# Design review: a minibinder for acyl carrier protein

The target was the acyl carrier protein of a Comamonadaceae bacterium.

Target sequence: MHKETSPMAAPADPRDFIVQLLKEKGPVPEQNIGALNFLETGLIDSFALIKFIFRIEDAYGIAFSPEEMACREIHTVDGLAQLITTKRSAPAPGEEHTA

Starting binder sequence: PSAFEFFLEQYEKLIYIPGEASIAKMLYPFQQVMRSNASEKEKEIATKLLIDFLIIQKKLIGSKQFFIDNKNKMKELIDDAKLFDKIFDKVINN

Modelled complex:
């Protein structure tokens, strides 16, 4: 199945995509993964976080605002998943990050 | 704020805070400027400011080796690999 117009090569559930990205870096705790702060626990470094953000923006066609980039939620599995879901429901991405 | 305004805000906030996190947090807005509809002049200014930022980071960290060890991780964040190599060379040699 090929879908040329959609970055949905990534899993439809953003949470699953985030977990997939984390697993590329190493073992991921199985318990309470939603609340896991993958930056503060050292599971990923700061460069890897920014690379994840770019991969997410490309996969879902979104752009995080400066305010969203500053939120602690972007460092947790559930928080980042919610930010993605919220961005996908909002007005066209170009309007939000060109302000 | 515009991508360029965001970049300037991050530059001012992070310029004297040494370390991996500051460098990563500065590379994100830089790349957003380069992907944006910013003018060529703004992209030139952002490039010069990033070089200055990284030279100051190198001085504060006190380690050229830190930059060499992390070169590939930084390069992966920038679309224009030739531009990154020019920036990196200026940082290492100054």
């Amino acid at each position: 199945m090929h879908k040329e117009t959609s970055p949905m090569a990534a899993p439809a559930d953003p949470r699953d995509f985030i977990v997939q990205l984390l697993k590329e870096k190493g073992p991921v705790p199985e318990q309470n993964i939603g609340a896991l702060n993958f930056l503060e626990t050292g599971l990923i470094d700061s460069f890897a976080l920014i690379k994840f953000i770019f991969r997410i923006e490309d996969a879902y066609g979104i752009a995080f605002s400066p305010e969203e980039m500053a939120c602690r939620e972007i460092h947790t599995v559930d928080g980042l998943a919610q930010l993605i879901t919220t961005k996908r429901s909002a007005p066209a991405p170009g309007e939000e990050h060109t302000a | 704020p515009s991508a360029f305004e965001f970049f300037l805000e991050q530059y001012e906030k992070l310029i004297y805070i040494p370390g991996e996190a500051s460098i990563a947090k500065m590379l994100y807005p830089f790349q957003q400027v380069m992907r944006s509809n910013a003018s060529e002049k703004e992209k030139e200014i952002a490039t010069k400011l990033l070089i200055d930022f990284l030279i100051i980071q190198k001085k504060l960290i006190g380690s050229k080796q830190f930059f060499i060890d992390n070169k590939n991780k930084m390069k992966e964040l920038i679309d224009d690999a030739k531009l990154f190599d020019k920036i990196f060379d200026k940082v290492i040699n100054n």

Every structure and binding outcome described here came from computation, with no experimental measurement behind it.

## Helices 1 and 2 at the edges of the site

The first step, Glu20Tyr+Ala21Lys in the binder's helix 2, greatly weakened the predicted interaction. In the starting design, which remained the baseline, Glu20 lay against the target's Asp45, Ser46 and Phe47 and hydrogen-bonded to the Ser46 backbone, while Ala21 only grazed that serine. The variant could not be placed reliably on the target, so its contacts offered no explanation, and neither edit could be blamed alone.

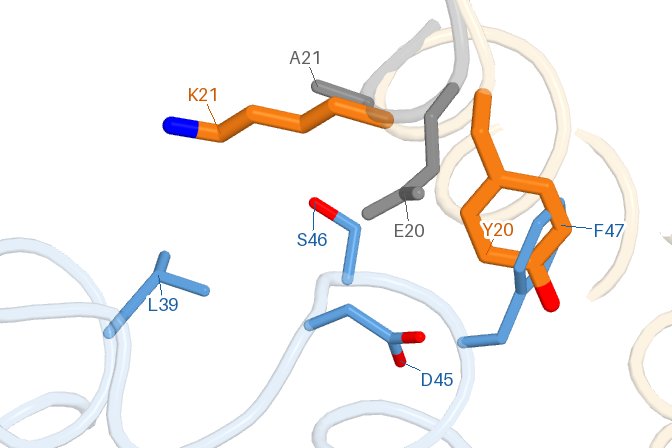
Glu20Tyr+Ala21Lys is laid onto the earlier pose near target Leu39, Asp45, Ser46 and Phe47, with old side chains gray, new ones orange and target residues blue. Only one of the repeated predictions is pictured each time, with dashes for its possible hydrogen bonds; some don't hold up in repeat predictions, and the text doesn't count them.

When Pro29His was made in helix 2, predicted recognition of the target improved. The proline had no consistent partner, whereas histidine rested against target Pro66, and binder Tyr28 gained a hydrogen bond to the backbone of target Phe64. The ring contact may have helped, as may the removal of a proline from a helix. The edit was carried forward.

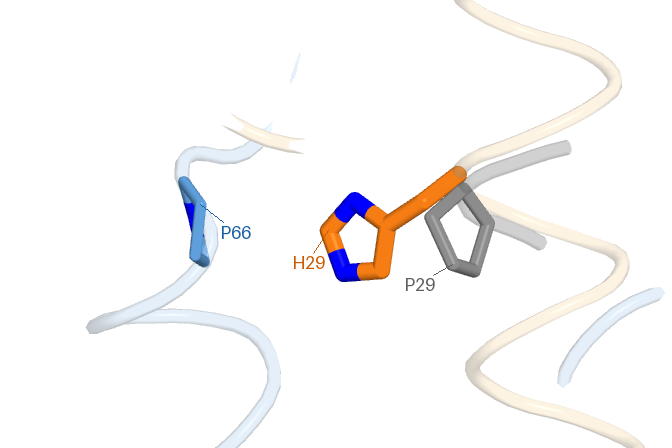
Pro29His is shown with target Pro66.

The Pro1Gln+Lys25Leu variant performed better than the baseline in prediction, and both edits were kept. Neither residue at the binder's N-terminus held a steady contact. In helix 2, Lys25 had only brushed target Ile50 and Met69, while leucine settled against Met69. A nonpolar partner for methionine was the likelier source of the gain, although the edits were not tested separately.

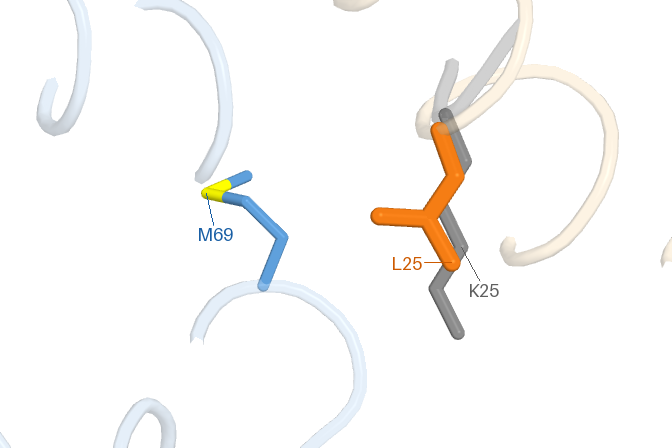
Lys25Leu is shown with target Met69.

Computed scoring placed Phe6Leu+Ile23Phe below the baseline. Binder position 6, in helix 1, still met target Pro66, and position 23, in helix 2, still met target Phe47. With the partners unchanged, the contacts did not explain the loss or show which edit caused it.

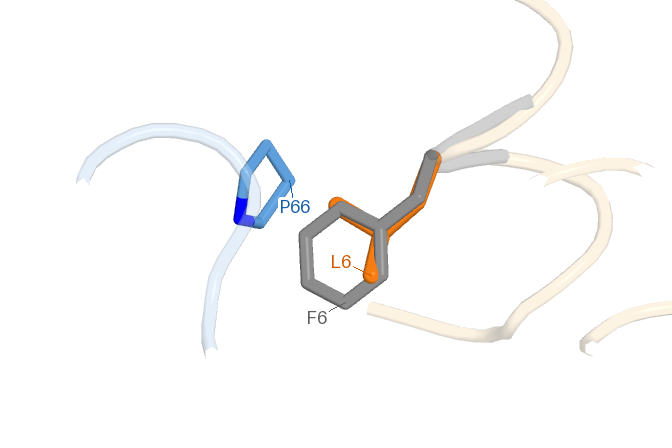
Phe6Leu is shown with target Pro66.

## Along the target helix that begins at Ser46

The main point about Ala24Met+Glu76Trp was that it sharply weakened the modelled interaction. In the baseline, Ala24 of helix 2 sat against target Ser46 and Phe47, and Glu76 of helix 4 formed a salt bridge with target Lys51. No dependable arrangement of the complex emerged for the variant. Crowding at position 24 and removal of the charge at 76 were both plausible causes.

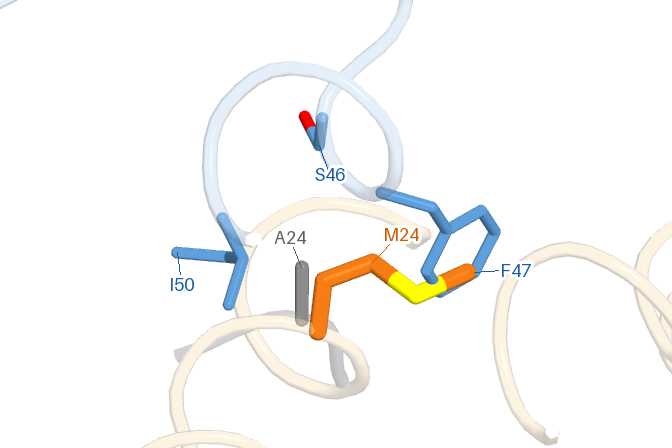
Ala24Met is laid onto the earlier pose beside target Ser46, Phe47 and Ile50.

With Ala24Val alone, recognition was predicted to deteriorate. Valine kept alanine's partners and also reached target Ile50. However, binder Glu20 lost its hydrogen bond to the target's Ser46 backbone, and binder Ile23 and Leu77 came away from target Phe47. The branched side chain probably wedged apart surfaces that alanine had allowed to meet.

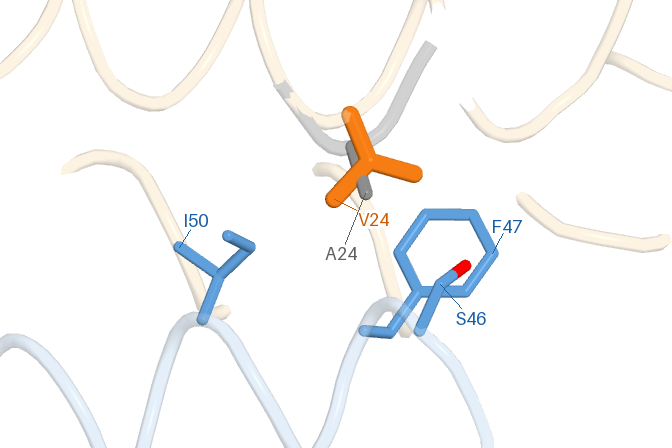
Ala24Val is shown with target Ser46, Phe47 and Ile50.

Against the target, the Glu20Arg variant was predicted to perform worse than the baseline. Glutamate had sat near the like charge of target Asp45, and arginine turned that apparent mismatch into a salt bridge while staying against Ser46 and Phe47. It gave up glutamate's hydrogen bonds to the backbone and side chain of target Ser46, which seemed to be worth more than the new charge pair.

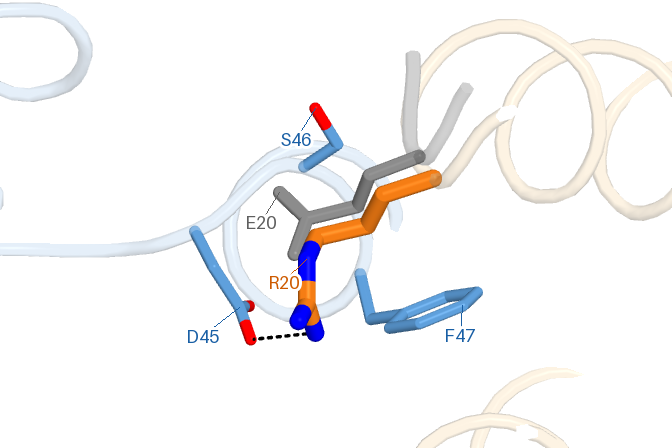
Glu20Arg is shown with target Asp45, Ser46 and Phe47.

Modelling ranked Tyr28Trp, in helix 2, below the baseline. Tyrosine had lain across target Ile50, Ile53, Phe54, Glu57 and Met69 and hydrogen-bonded to Glu57. Tryptophan reached target Phe64 and Pro66 but left Ile53 and Glu57. Binder Phe66 gained contact with target Phe47, while binder Gln10 left target Pro66, and hydrogen bonds from binder Glu20 to target Ser46 and binder Gln32 to target Glu57 disappeared. The larger ring, lacking tyrosine's hydroxyl, apparently disturbed the fit well beyond its own position.

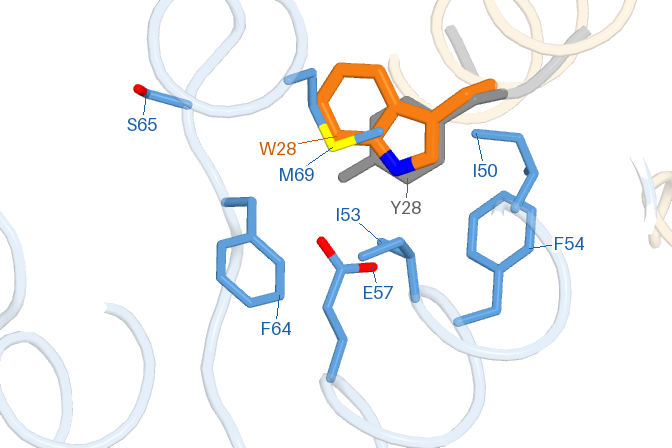
Tyr28Trp is shown among target Ile50, Ile53, Phe54, Glu57, Phe64 and Met69.

On its own, Glu20Tyr weakened the predicted interaction. Tyrosine touched only target Phe47 and, like arginine, forfeited the hydrogen bonds to target Ser46, again suggesting that they mattered more than relief of the charge repulsion. The drop was smaller than with Glu20Tyr+Ala21Lys, though the baseline had changed between those steps.

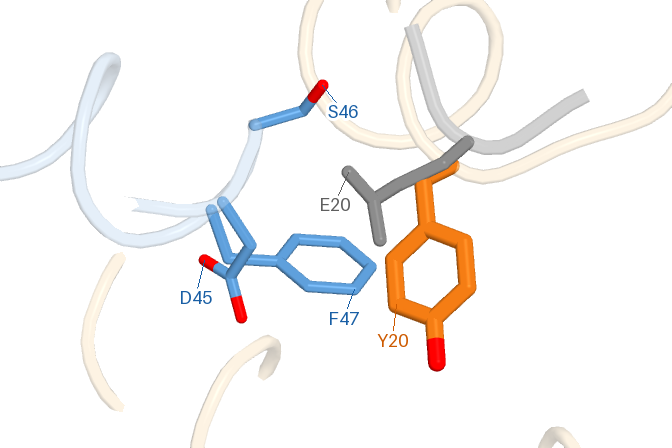
Glu20Tyr is shown with target Asp45, Ser46 and Phe47.

## The start of helix 1 and the face of helix 2

Once Ala3Ile was made in helix 1, modelled recognition declined. Neither alanine nor isoleucine engaged the target consistently, so the contacts left this result unexplained.

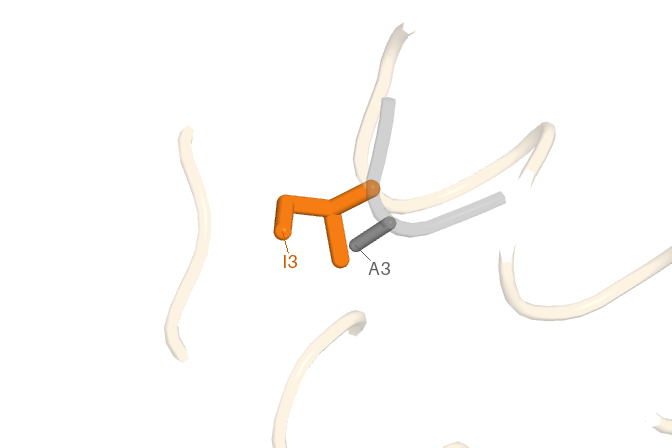
Ala3Ile is shown with no target residue near enough to draw.

The Ile23Val variant performed about on par with the baseline in prediction and was not adopted. Valine still lay against target Phe47, which binder Phe66 now touched as well. Position 23 thus appeared to tolerate a slightly smaller aliphatic side chain.

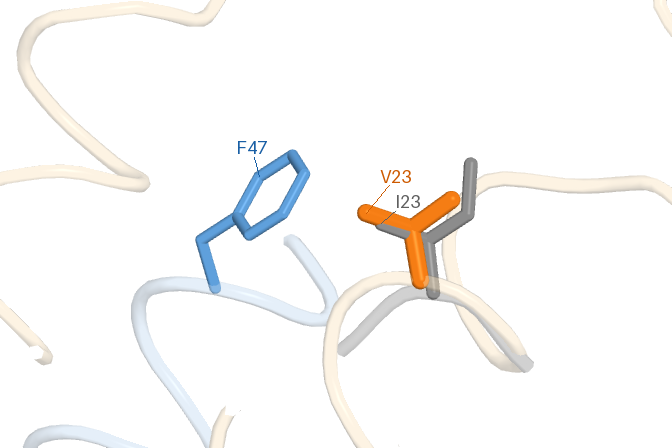
Ile23Val is shown with target Phe47.

The calculations put Leu25Glu far below the baseline. Leucine's packing against target Met69 gave way to a glancing approach to Ile50 and Met69, and binder Leu77 lost contact with target Phe47. Together with the original lysine, this suggested that a charge of either sign suited this nonpolar patch poorly.

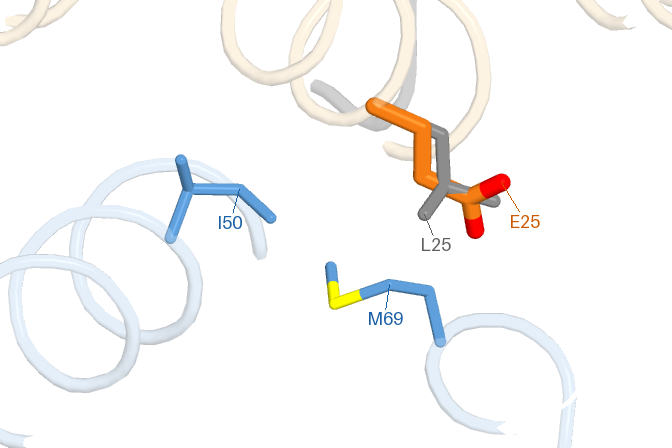
Leu25Glu is shown with target Ile50 and Met69.

The thing to know about Gln32Lys was that it strengthened the predicted interaction. Glutamine, in helix 2, had hydrogen-bonded to target Glu57, and lysine formed a salt bridge with the same residue. Adding charge attraction to an existing polar pairing probably accounted for the gain. This variant became the baseline.

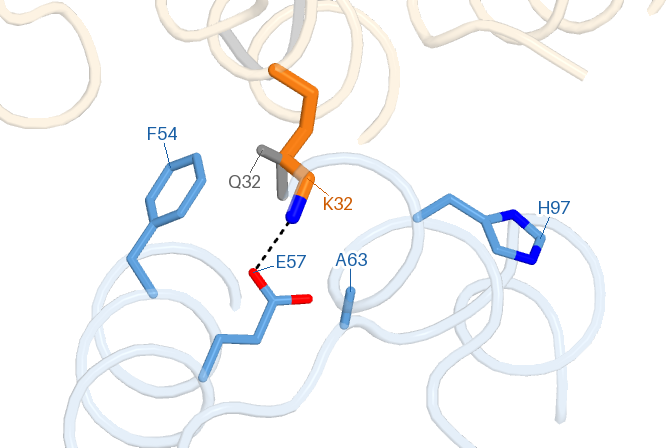
Gln32Lys is shown with target Phe54, Glu57, Ala63 and His97.

## Helices 4 and 2 around target Phe47

With Leu77Phe in helix 4, predicted recognition deteriorated severely. Phenylalanine retained leucine's contacts with target Phe47, Ile50 and Lys51 and added Phe54, while binder Ala24 and Leu25 picked up target Ile50. At the edges, though, binder Glu20 lost its packing and side-chain hydrogen bond with target Ser46, and binder His29 left target Pro66. Extra bulk in the middle may have tilted the binder away from those partners.

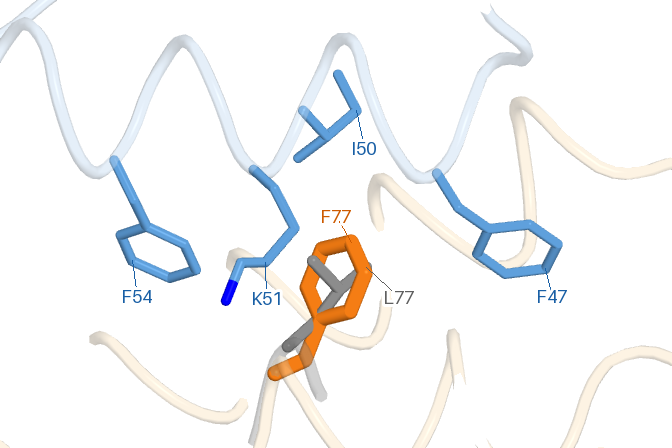
Leu77Phe is shown with target Phe47, Ile50, Lys51 and Phe54.

The Ala24Arg variant was expected to bind less well than the baseline. Arginine kept alanine's contacts, hydrogen-bonded to target Ser46 and extended to Leu49 and Ile50. Binder Lys32, Phe66 and Lys73 also gained packing against target Phe54, Phe47 and Asp45, respectively. Yet binder Glu20, no longer near target Asp45, lost its hydrogen bonds to Ser46, and the added contacts apparently did not compensate.

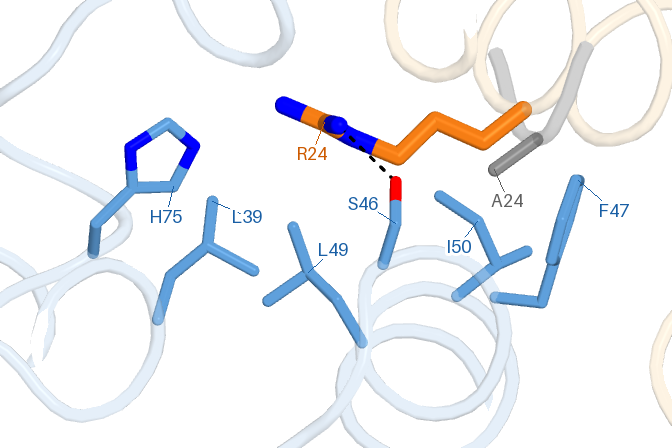
Ala24Arg is shown with target Leu39, Ser46, Phe47, Leu49, Ile50 and His75.

Scoring of Phe6Val+Ala24Trp placed its predicted binding far below the baseline. Valine still touched target Pro66. Tryptophan lay against target Ser46 and Phe47 and hydrogen-bonded to the serine, but binder Glu20 again moved from target Asp45 and lost its own bonds to Ser46. That pattern fitted crowding at position 24, although a contribution from Phe6Val could not be excluded.

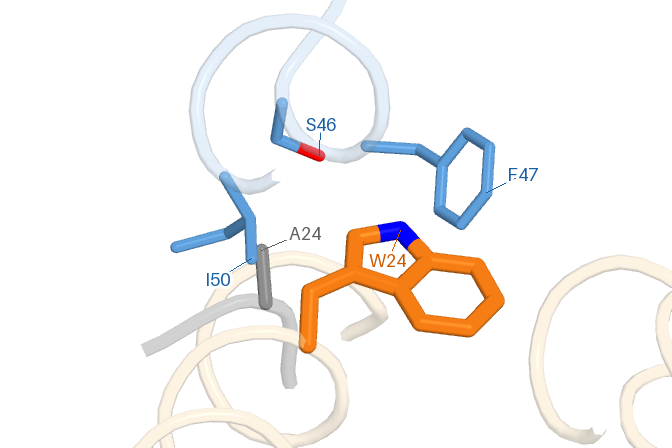
Ala24Trp is shown with target Ser46, Phe47 and Ile50.

## The interface as a whole

The best design carried Pro1Gln+Lys25Leu+Pro29His+Gln32Lys, and its predicted binding ranked far above that of the starting design.

Final binder sequence: QSAFEFFLEQYEKLIYIPGEASIALMLYHFQKVMRSNASEKEKEIATKLLIDFLIIQKKLIGSKQFFIDNKNKMKELIDDAKLFDKIFDKVINN

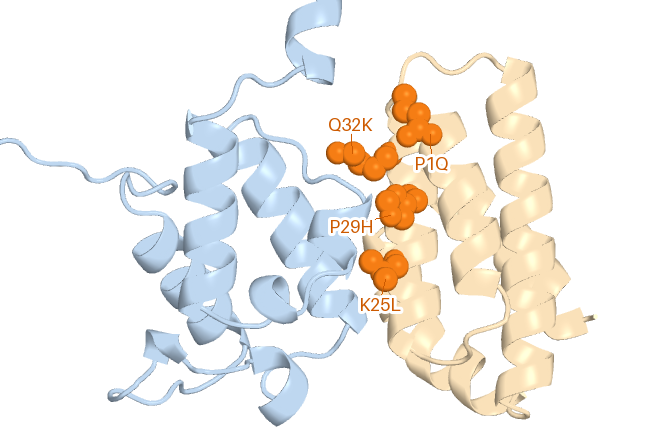
The final complex is shown with the target pale blue, the binder pale orange and the side chains that differ from the start as orange spheres.

In this confidently modelled complex, the predictions favored a nonpolar center built from binder helices 2 and 4. Binder Ile23, Ala24, Leu27, Met74 and Leu77 gathered around target Phe47, with valine tolerated at 23. Binder Tyr28 spanned target Ile50, Ile53, Phe54 and Met69 while offering its hydroxyl to Glu57. Target Met69 appeared to prefer a nonpolar partner at binder position 25, and target Pro66 was covered by binder Phe6, Gln10 and His29.

Around that center, the predictions favored matched polar groups. Binder Lys32, Lys73 and Glu76 formed salt bridges with target Glu57, Asp45 and Lys51, respectively, though only Lys32 was tested alone. Glutamate was preferred at binder position 20 despite the nearby negative charge, probably for its hydrogen bonds to target Ser46.

The predictions disfavored charge at binder position 25, every tested residue larger than alanine at 24, tryptophan at 28 and phenylalanine at 77. These bulkier residues often gained local contacts while loosening Glu20's hold on target Ser46, so the favored binder kept its center compact and its edge contacts intact.